Designing a minibinder against a bacterial DUF2794 domain-containing protein

Target, a bacterial DUF2794 domain-containing protein: MPHLIRLSDYQNKPKAKNSKVFFDRAELTQLLGLYSEFVAKGDWRDYAIDHLSDAAMFSVFRHAHESPLLTVIKTTDHKRKRTGFQLFHGEKRIKKSQSLGEILSIMRDRPRLVRD

Starting binder: SPEMEAFLRSQELMLDIIEVIQENPENAFEALKELLKDEENVELSFDEDTNSITVTHLKFSGRLVYRQPPKPPQ

The two are predicted to dock like this:
Amino acid sequence: MPHLIRLSDYQNKPKAKNSKVFFDRAELTQLLGLYSEFVAKGDWRDYAIDHLSDAAMFSVFRHAHESPLLTVIKTTDHKRKRTGFQLFHGEKRIKKSQSLGEILSIMRDRPRLVRD
Amino acid sequence: SPEMEAFLRSQELMLDIIEVIQENPENAFEALKELLKDEENVELSFDEDTNSITVTHLKFSGRLVYRQPPKPPQ
């Protein structure tokens, strides 16, 4: 039987639609800056950026062929024109915020998340 | 260190890739071929089933996937 819904279940989509949500340069600079810090410490090995039809995803991996360790998902509510960010640790959502800075602070301040 | 500097340059390239995609959403693959023509450690590929472009940095294991919109009729 399938277990709880996983992050990978959101990634298995029917035939692709065009990407409509992107991390902008400032957001990517912050995400990649944090990644650079933690890869230098030996905690992270790989990253992936995925632009889906309704979301942009930034994932980090301890090993290239495993499930993501952490994933940041950006979404835009087109009706309200509001941007939201979600942080996943493995398959579990651990934070939802309109502030990428809050997401990054959680990633930086919790060593077990970046190591485990 | 020279390796850390090369790693940081690879990340700058990923940022440039995003900008090229955003400037050329319907024709990103061709624009990226031009951007990346001289990059030795970068693989650019296209998946016809998903209409998706994948850029992989072979040395530093960074990966980007972009799903193109369909081109307008000519």

All structures and effects on binding described here come from computation, and none is measured by experiment.

1. The binder's Leu64, in its third strand, rests against target Ile49 and His51. What does shortening it with Leu64Val do? Result: Predicted binding is improved, and this becomes the best design so far. Val64 keeps only the Ile49 contact, and the binder shifts. Its Ile18 reaches target Ile49 and its Arg67 pairs backbones with target His51, while losses include the salt bridge from binder Arg63 to target Asp50. The benefit may come from this repositioning more than from valine itself.

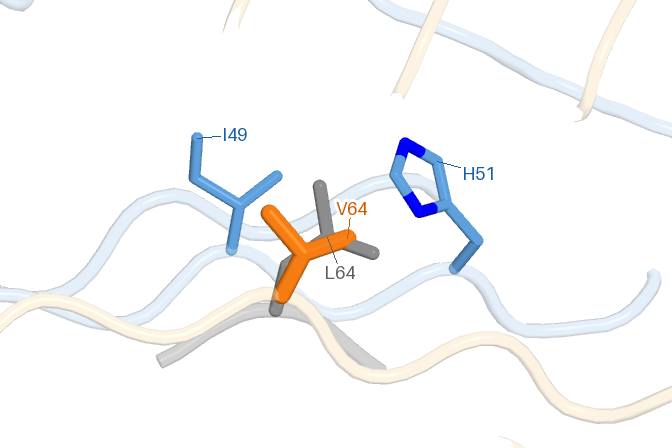
Leu64Val beside target Ile49 and His51, with the old side chain in gray, the new one in orange and target residues in blue. Each close-up shows one of several predicted models, with close polar atoms joined by dashes; the text goes by what most predictions agree on, which may be fewer bonds.

2. Binder Val64 now touches target Ile49. How does a much bigger side chain, Val64Trp, fare? Result: This design is expected to be a far weaker binder. It cannot be placed on the target with confidence, perhaps because the indole ring has no room beside the paired strands.

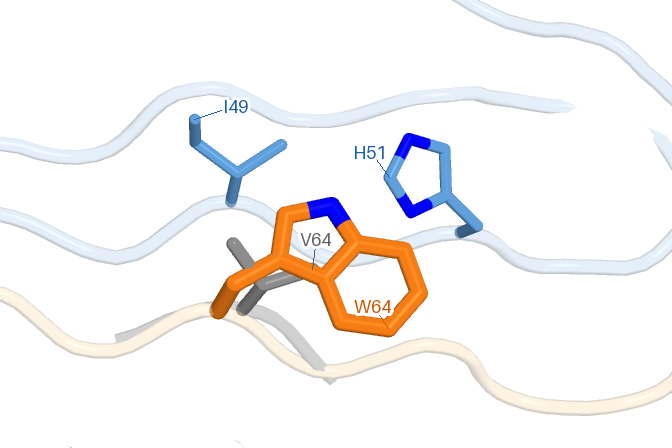
Val64Trp laid onto the earlier design's pose, with target Ile49 and His51.

3. Gly62, in the same binder strand, only grazes target Tyr47. What if Gly62Leu gives it a side chain? Result: The design ranks far lower. The binder sits differently, and Leu62 finds no lasting contact. Leucine probably does not fit where the backbones approach each other.

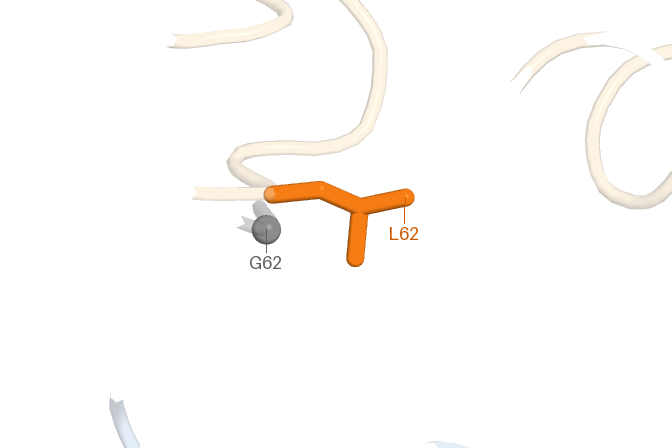
Gly62Leu with the old binder laid onto the new pose and no target residue near enough to draw.

4. Binder Gly62 lies by target Tyr47, and binder Tyr66 leans on target Phe22. What follows from Gly62Trp together with Tyr66Phe? Result: Predicted binding is greatly reduced. Trp62 meets Tyr47, but Phe66 has no stable partner. The binder shifts, gaining contacts through its Met4 and Met14 and losing some through its Ile18 and Ile21. Bulk at position 62 is a plausible cause, though the two mutations are not separated.

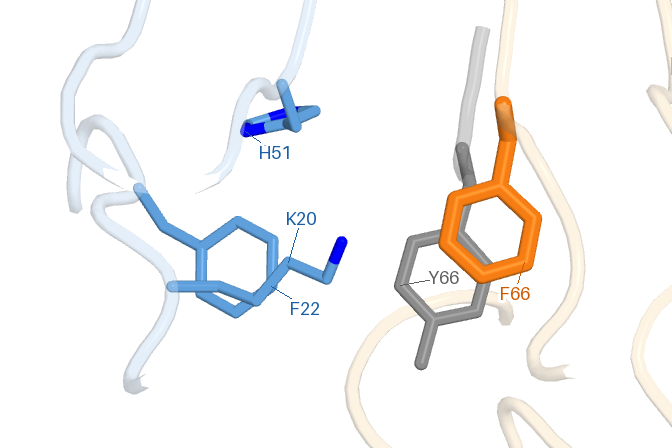
Tyr66Phe with target Lys20, Phe22 and His51.

5. Ser52, in the binder's second strand, has no regular contact with the target, while binder Val65 pairs backbones with target Ile49 and His51 and touches Asp50. What do Ser52Ile and Val65Thr do together? Result: The pair is expected to enhance affinity, and both mutations are carried forward. Thr65 keeps the pairing and hydrogen-bonds to Asp50, whereas Ile52 stays unengaged. A hydroxyl plausibly suits that carboxylate better than a methyl does, but neither mutation can be credited alone.

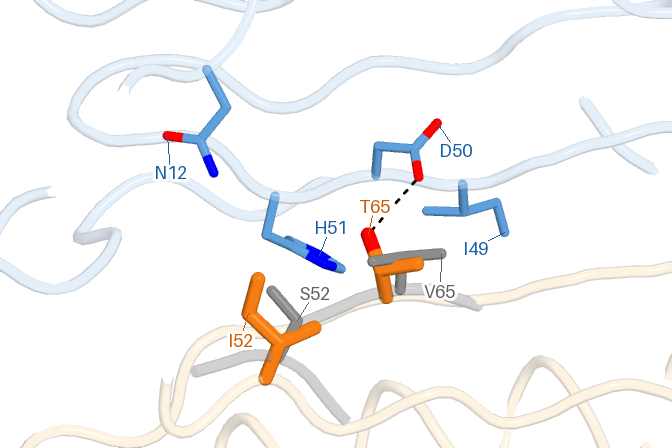
Val65Thr and Ser52Ile with target Asn12, Ile49, Asp50 and His51.

6. Binder Gly62 still just brushes target Tyr47. How does the β-branched Gly62Ile compare? Result: It is predicted to be severely damaging. Ile62 contacts Tyr47, but the backbone hydrogen bond between binder Ser61 and that residue disappears. As with leucine and tryptophan, the likely problem is that this site needs glycine's small size or backbone freedom.

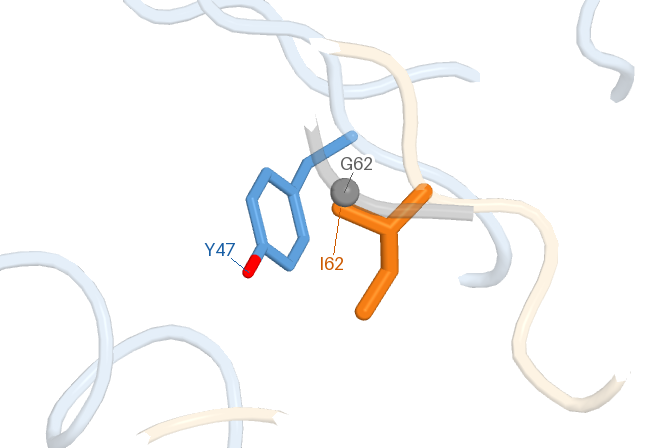
Gly62Ile beside target Tyr47.

7. Glu12, in the binder's first helix, lightly touches target Arg25. Binder Arg63 pairs backbones with target Tyr47 and Ile49 and lies against Ala48. What happens when Glu12Ile and Arg63Ala remove both charges? Result: Predicted binding is essentially unchanged, and neither mutation is kept. Ile12 remains marginal, and Ala63 loses Ala48 but retains its pairing, although binder Ser61 loses its backbone bond to Tyr47. Position 63 seems to work mainly through its backbone.

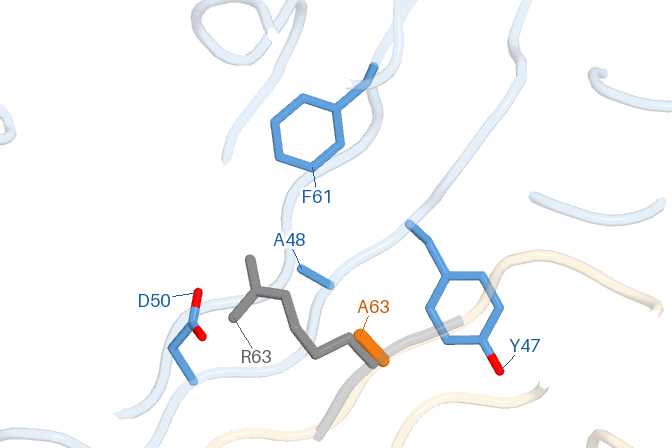
Arg63Ala with target Tyr47, Ala48, Asp50 and Phe61.

8. Binder Val64 sits against target Ile49. With Ile52 and Thr65 now in the binder, what does the reversal Val64Leu do? Result: The design ranks about level with the best design so far, so valine stays. Leu64 touches the same Ile49, suggesting that valine's earlier advantage depends on the surrounding sequence or pose.

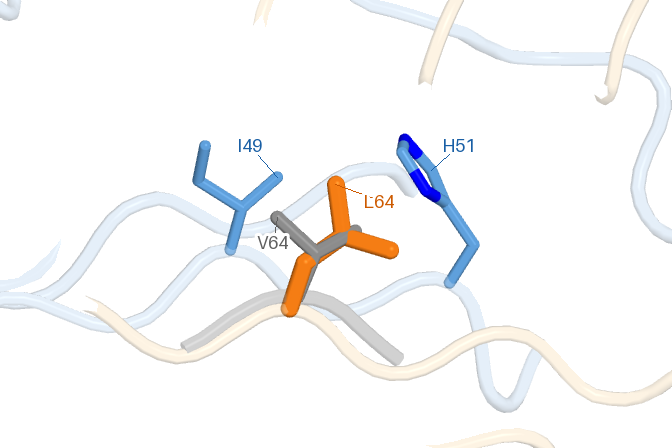
Val64Leu with target Ile49 and His51.

9. In the third strand, binder Ser61 touches and hydrogen-bonds to target Asp46, and pairs backbones with target Tyr47. What comes of removing its side chain with Ser61Gly? Result: The mutation is predicted to be advantageous and joins the best design so far. Gly61 only skims those residues, but the backbone of binder Gly62 now bonds to Asp46, and binder Ile52 and Thr65 both reach target Leu52. A smaller, more flexible residue may let the neighbouring positions settle against the target.

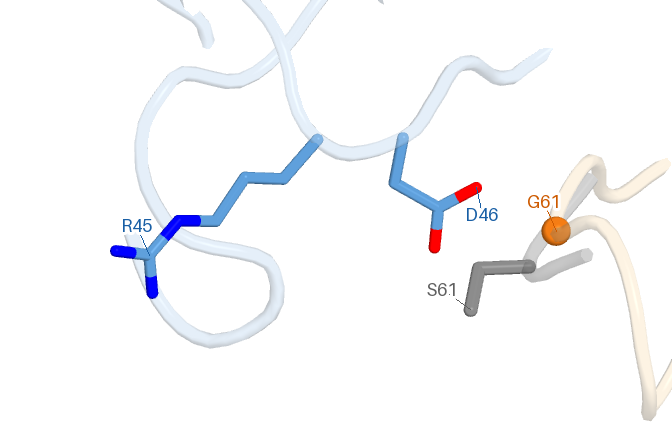
Ser61Gly with target Arg45 and Asp46.

10. Farther along that strand, binder Arg67 hydrogen-bonds to target Asn12, pairs backbones with His51 and lies against Leu52. Does Arg67Lys make a difference? Result: It is predicted to be tolerated, without a gain, and arginine stays. Lys67 keeps His51 and Leu52 but drops Asn12, and binder Ile18 leaves His51. The Asn12 bond therefore appears to contribute little.

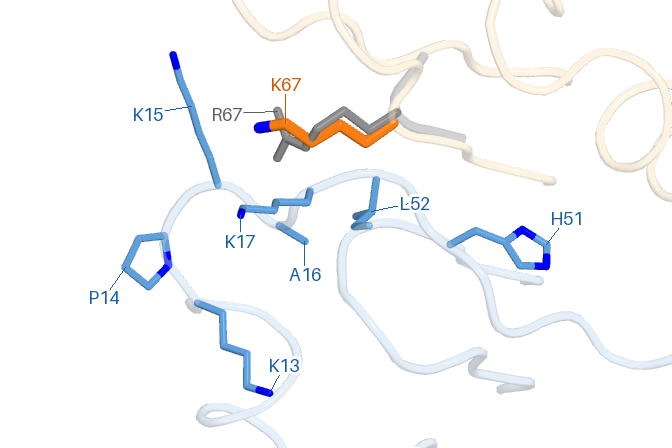
Arg67Lys with target Lys13 through Lys17, His51 and Leu52.

11. Ile21, in the binder's first helix, contacts target Phe22, while binder Arg67 engages target Asn12, His51 and Leu52. What if Ile21Ala accompanies Arg67Lys? Result: Expected affinity is about the same, and the pair is not adopted. Ala21 no longer reaches Phe22, while Lys67 keeps His51 and Leu52 and gains a backbone hydrogen bond to target Lys20. Either the Ile21 contact is dispensable or such gains offset its loss.

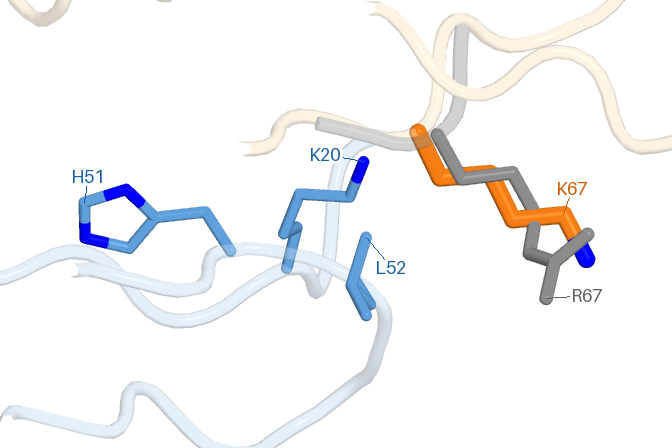
Arg67Lys with target Lys20, His51 and Leu52, the old binder laid onto the new pose.

12. Binder Val64 still contacts target Ile49. Does Val64Leu behave differently now that the binder carries Gly61? Result: Predicted binding is again about unchanged, and valine is retained. Leu64 touches both Ile49 and His51 of the target, and binder Met14 reaches target Tyr47. These added contacts bring no clear benefit, so either medium-sized aliphatic residue seems adequate.

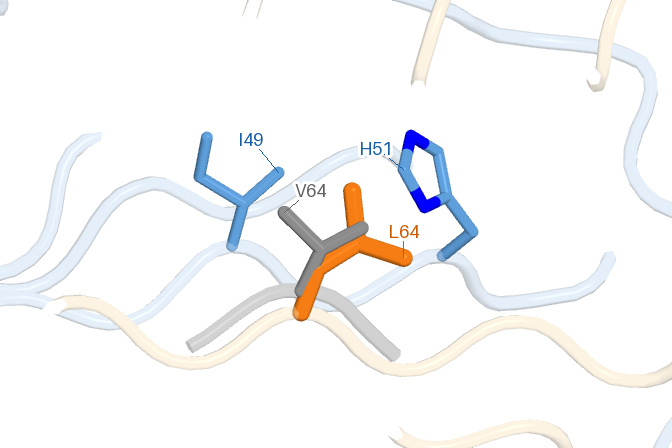
Val64Leu beside target Ile49 and His51.

13. From the first helix, binder Ile18 touches target Leu28 and His51. What does the longer, more flexible Ile18Met offer? Result: The design ranks about the same and is set aside. Met18 keeps both contacts and adds target Phe22, while binder Thr65 loses a hydrogen bond to His51. This largely hydrophobic patch apparently accepts either shape.

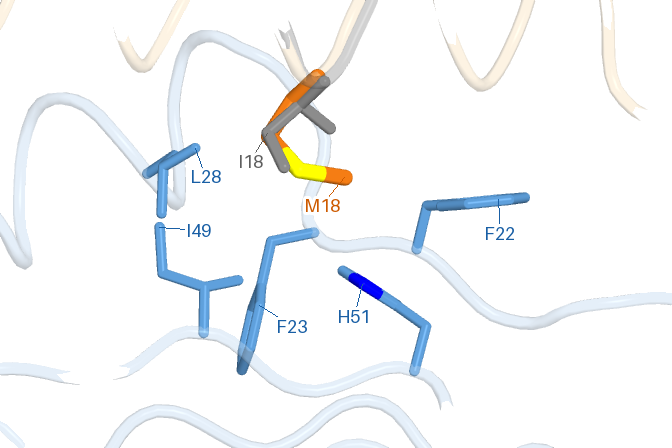
Ile18Met among target Phe22, Phe23, Leu28, Ile49 and His51.

14. Binder Gly61 makes only glancing contact with target Asp46 and Tyr47. How does Gly61Ile fare? Result: It is expected to reduce affinity sharply. Ile61 presses on Asp46 and restores backbone pairing with Tyr47, but binder Gly62 loses its bond to Asp46, and binder Ile52 and Ile18 part from target Leu52 and His51, respectively. The order of glycine, serine and isoleucine suggests that size or stiffness here costs more than local contacts repay.

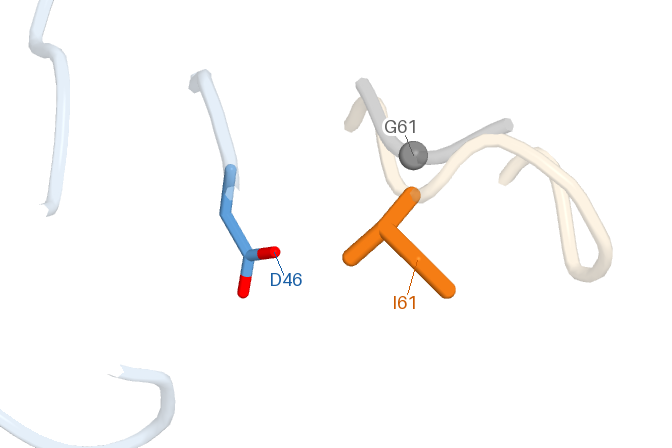
Gly61Ile beside target Asp46.

15. Binder Arg67 contacts target Asn12, His51 and Leu52. What about a short, neutral replacement, Arg67Asn? Result: The mutation is predicted to be tolerated but brings no advantage, so it is not kept. Asn67 merely brushes target Ala16 and Lys17, and binder Ile52 and Thr65 also lose Leu52. The contacts do not explain why these losses cost so little.

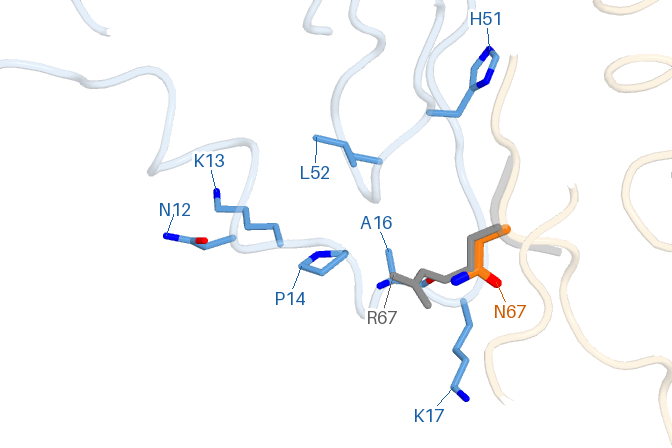
Arg67Asn with target residues including Asn12, Ala16, Lys17, His51 and Leu52.

16. Binder Pro69, in the loop after the third strand, has no consistent target contact. What does Pro69Lys change? Result: Predicted binding is roughly unchanged, and proline stays. Lys69 reaches target Asn18, while binder Ile18 loses target His51. This position is probably peripheral.

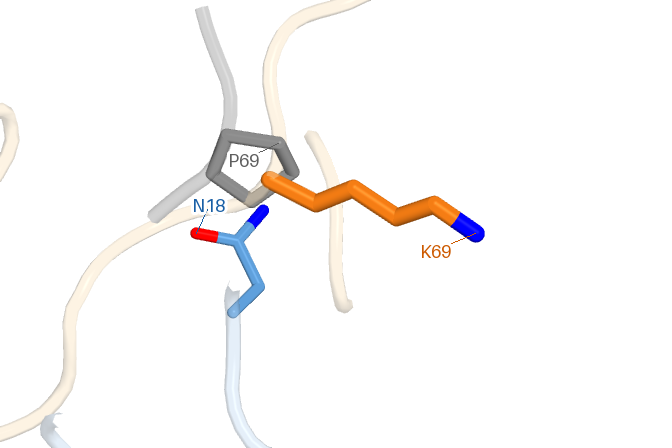
Pro69Lys beside target Asn18.

The best design overall is design 9, which carries Ser52Ile, Ser61Gly, Leu64Val and Val65Thr. It is expected to be a far stronger binder than the start, and its interface is modelled with confidence.

Final binder: SPEMEAFLRSQELMLDIIEVIQENPENAFEALKELLKDEENVELSFDEDTNIITVTHLKFGGRVTYRQPPKPPQ

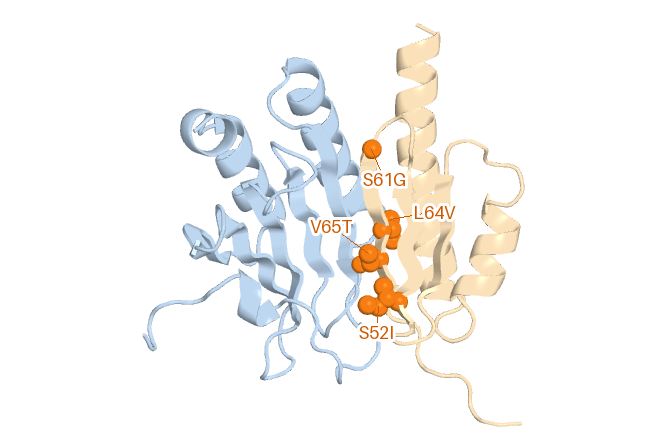
The whole final complex, with the target in pale blue, the binder in pale orange and the side chains that differ from the start as orange spheres.

What, then, does this target want from a binder? The predictions favor a helix and a strand working together. On the binder's helix, hydrophobic Phe7, Leu15 and Ile18 cover a surface that includes target Leu28, Leu32, Tyr35 and Val39. Binder Gln11 hydrogen-bonds to target Ser36, and the binder's acidic Asp16 and Glu19 form salt bridges with target Arg25. Of these positions only 18 is varied, and it also accepts methionine, so the case for the others rests on modelled contacts. Binder Ile21, Gln22 and Tyr66 gather around target Phe22.

The binder's strand pairs its backbone with target Tyr47, Ile49 and His51. Here the predictions favor glycine at binder positions 61 and 62, valine or leucine at 64, and threonine at 65 facing target Asp50, in combination with isoleucine at 52. Side chains at 21, 63, 67 and 69 appear more forgiving. Above all, the predictions favor avoiding bulky residues at 61 and 62, even when they make contacts of their own, and avoiding tryptophan at 64.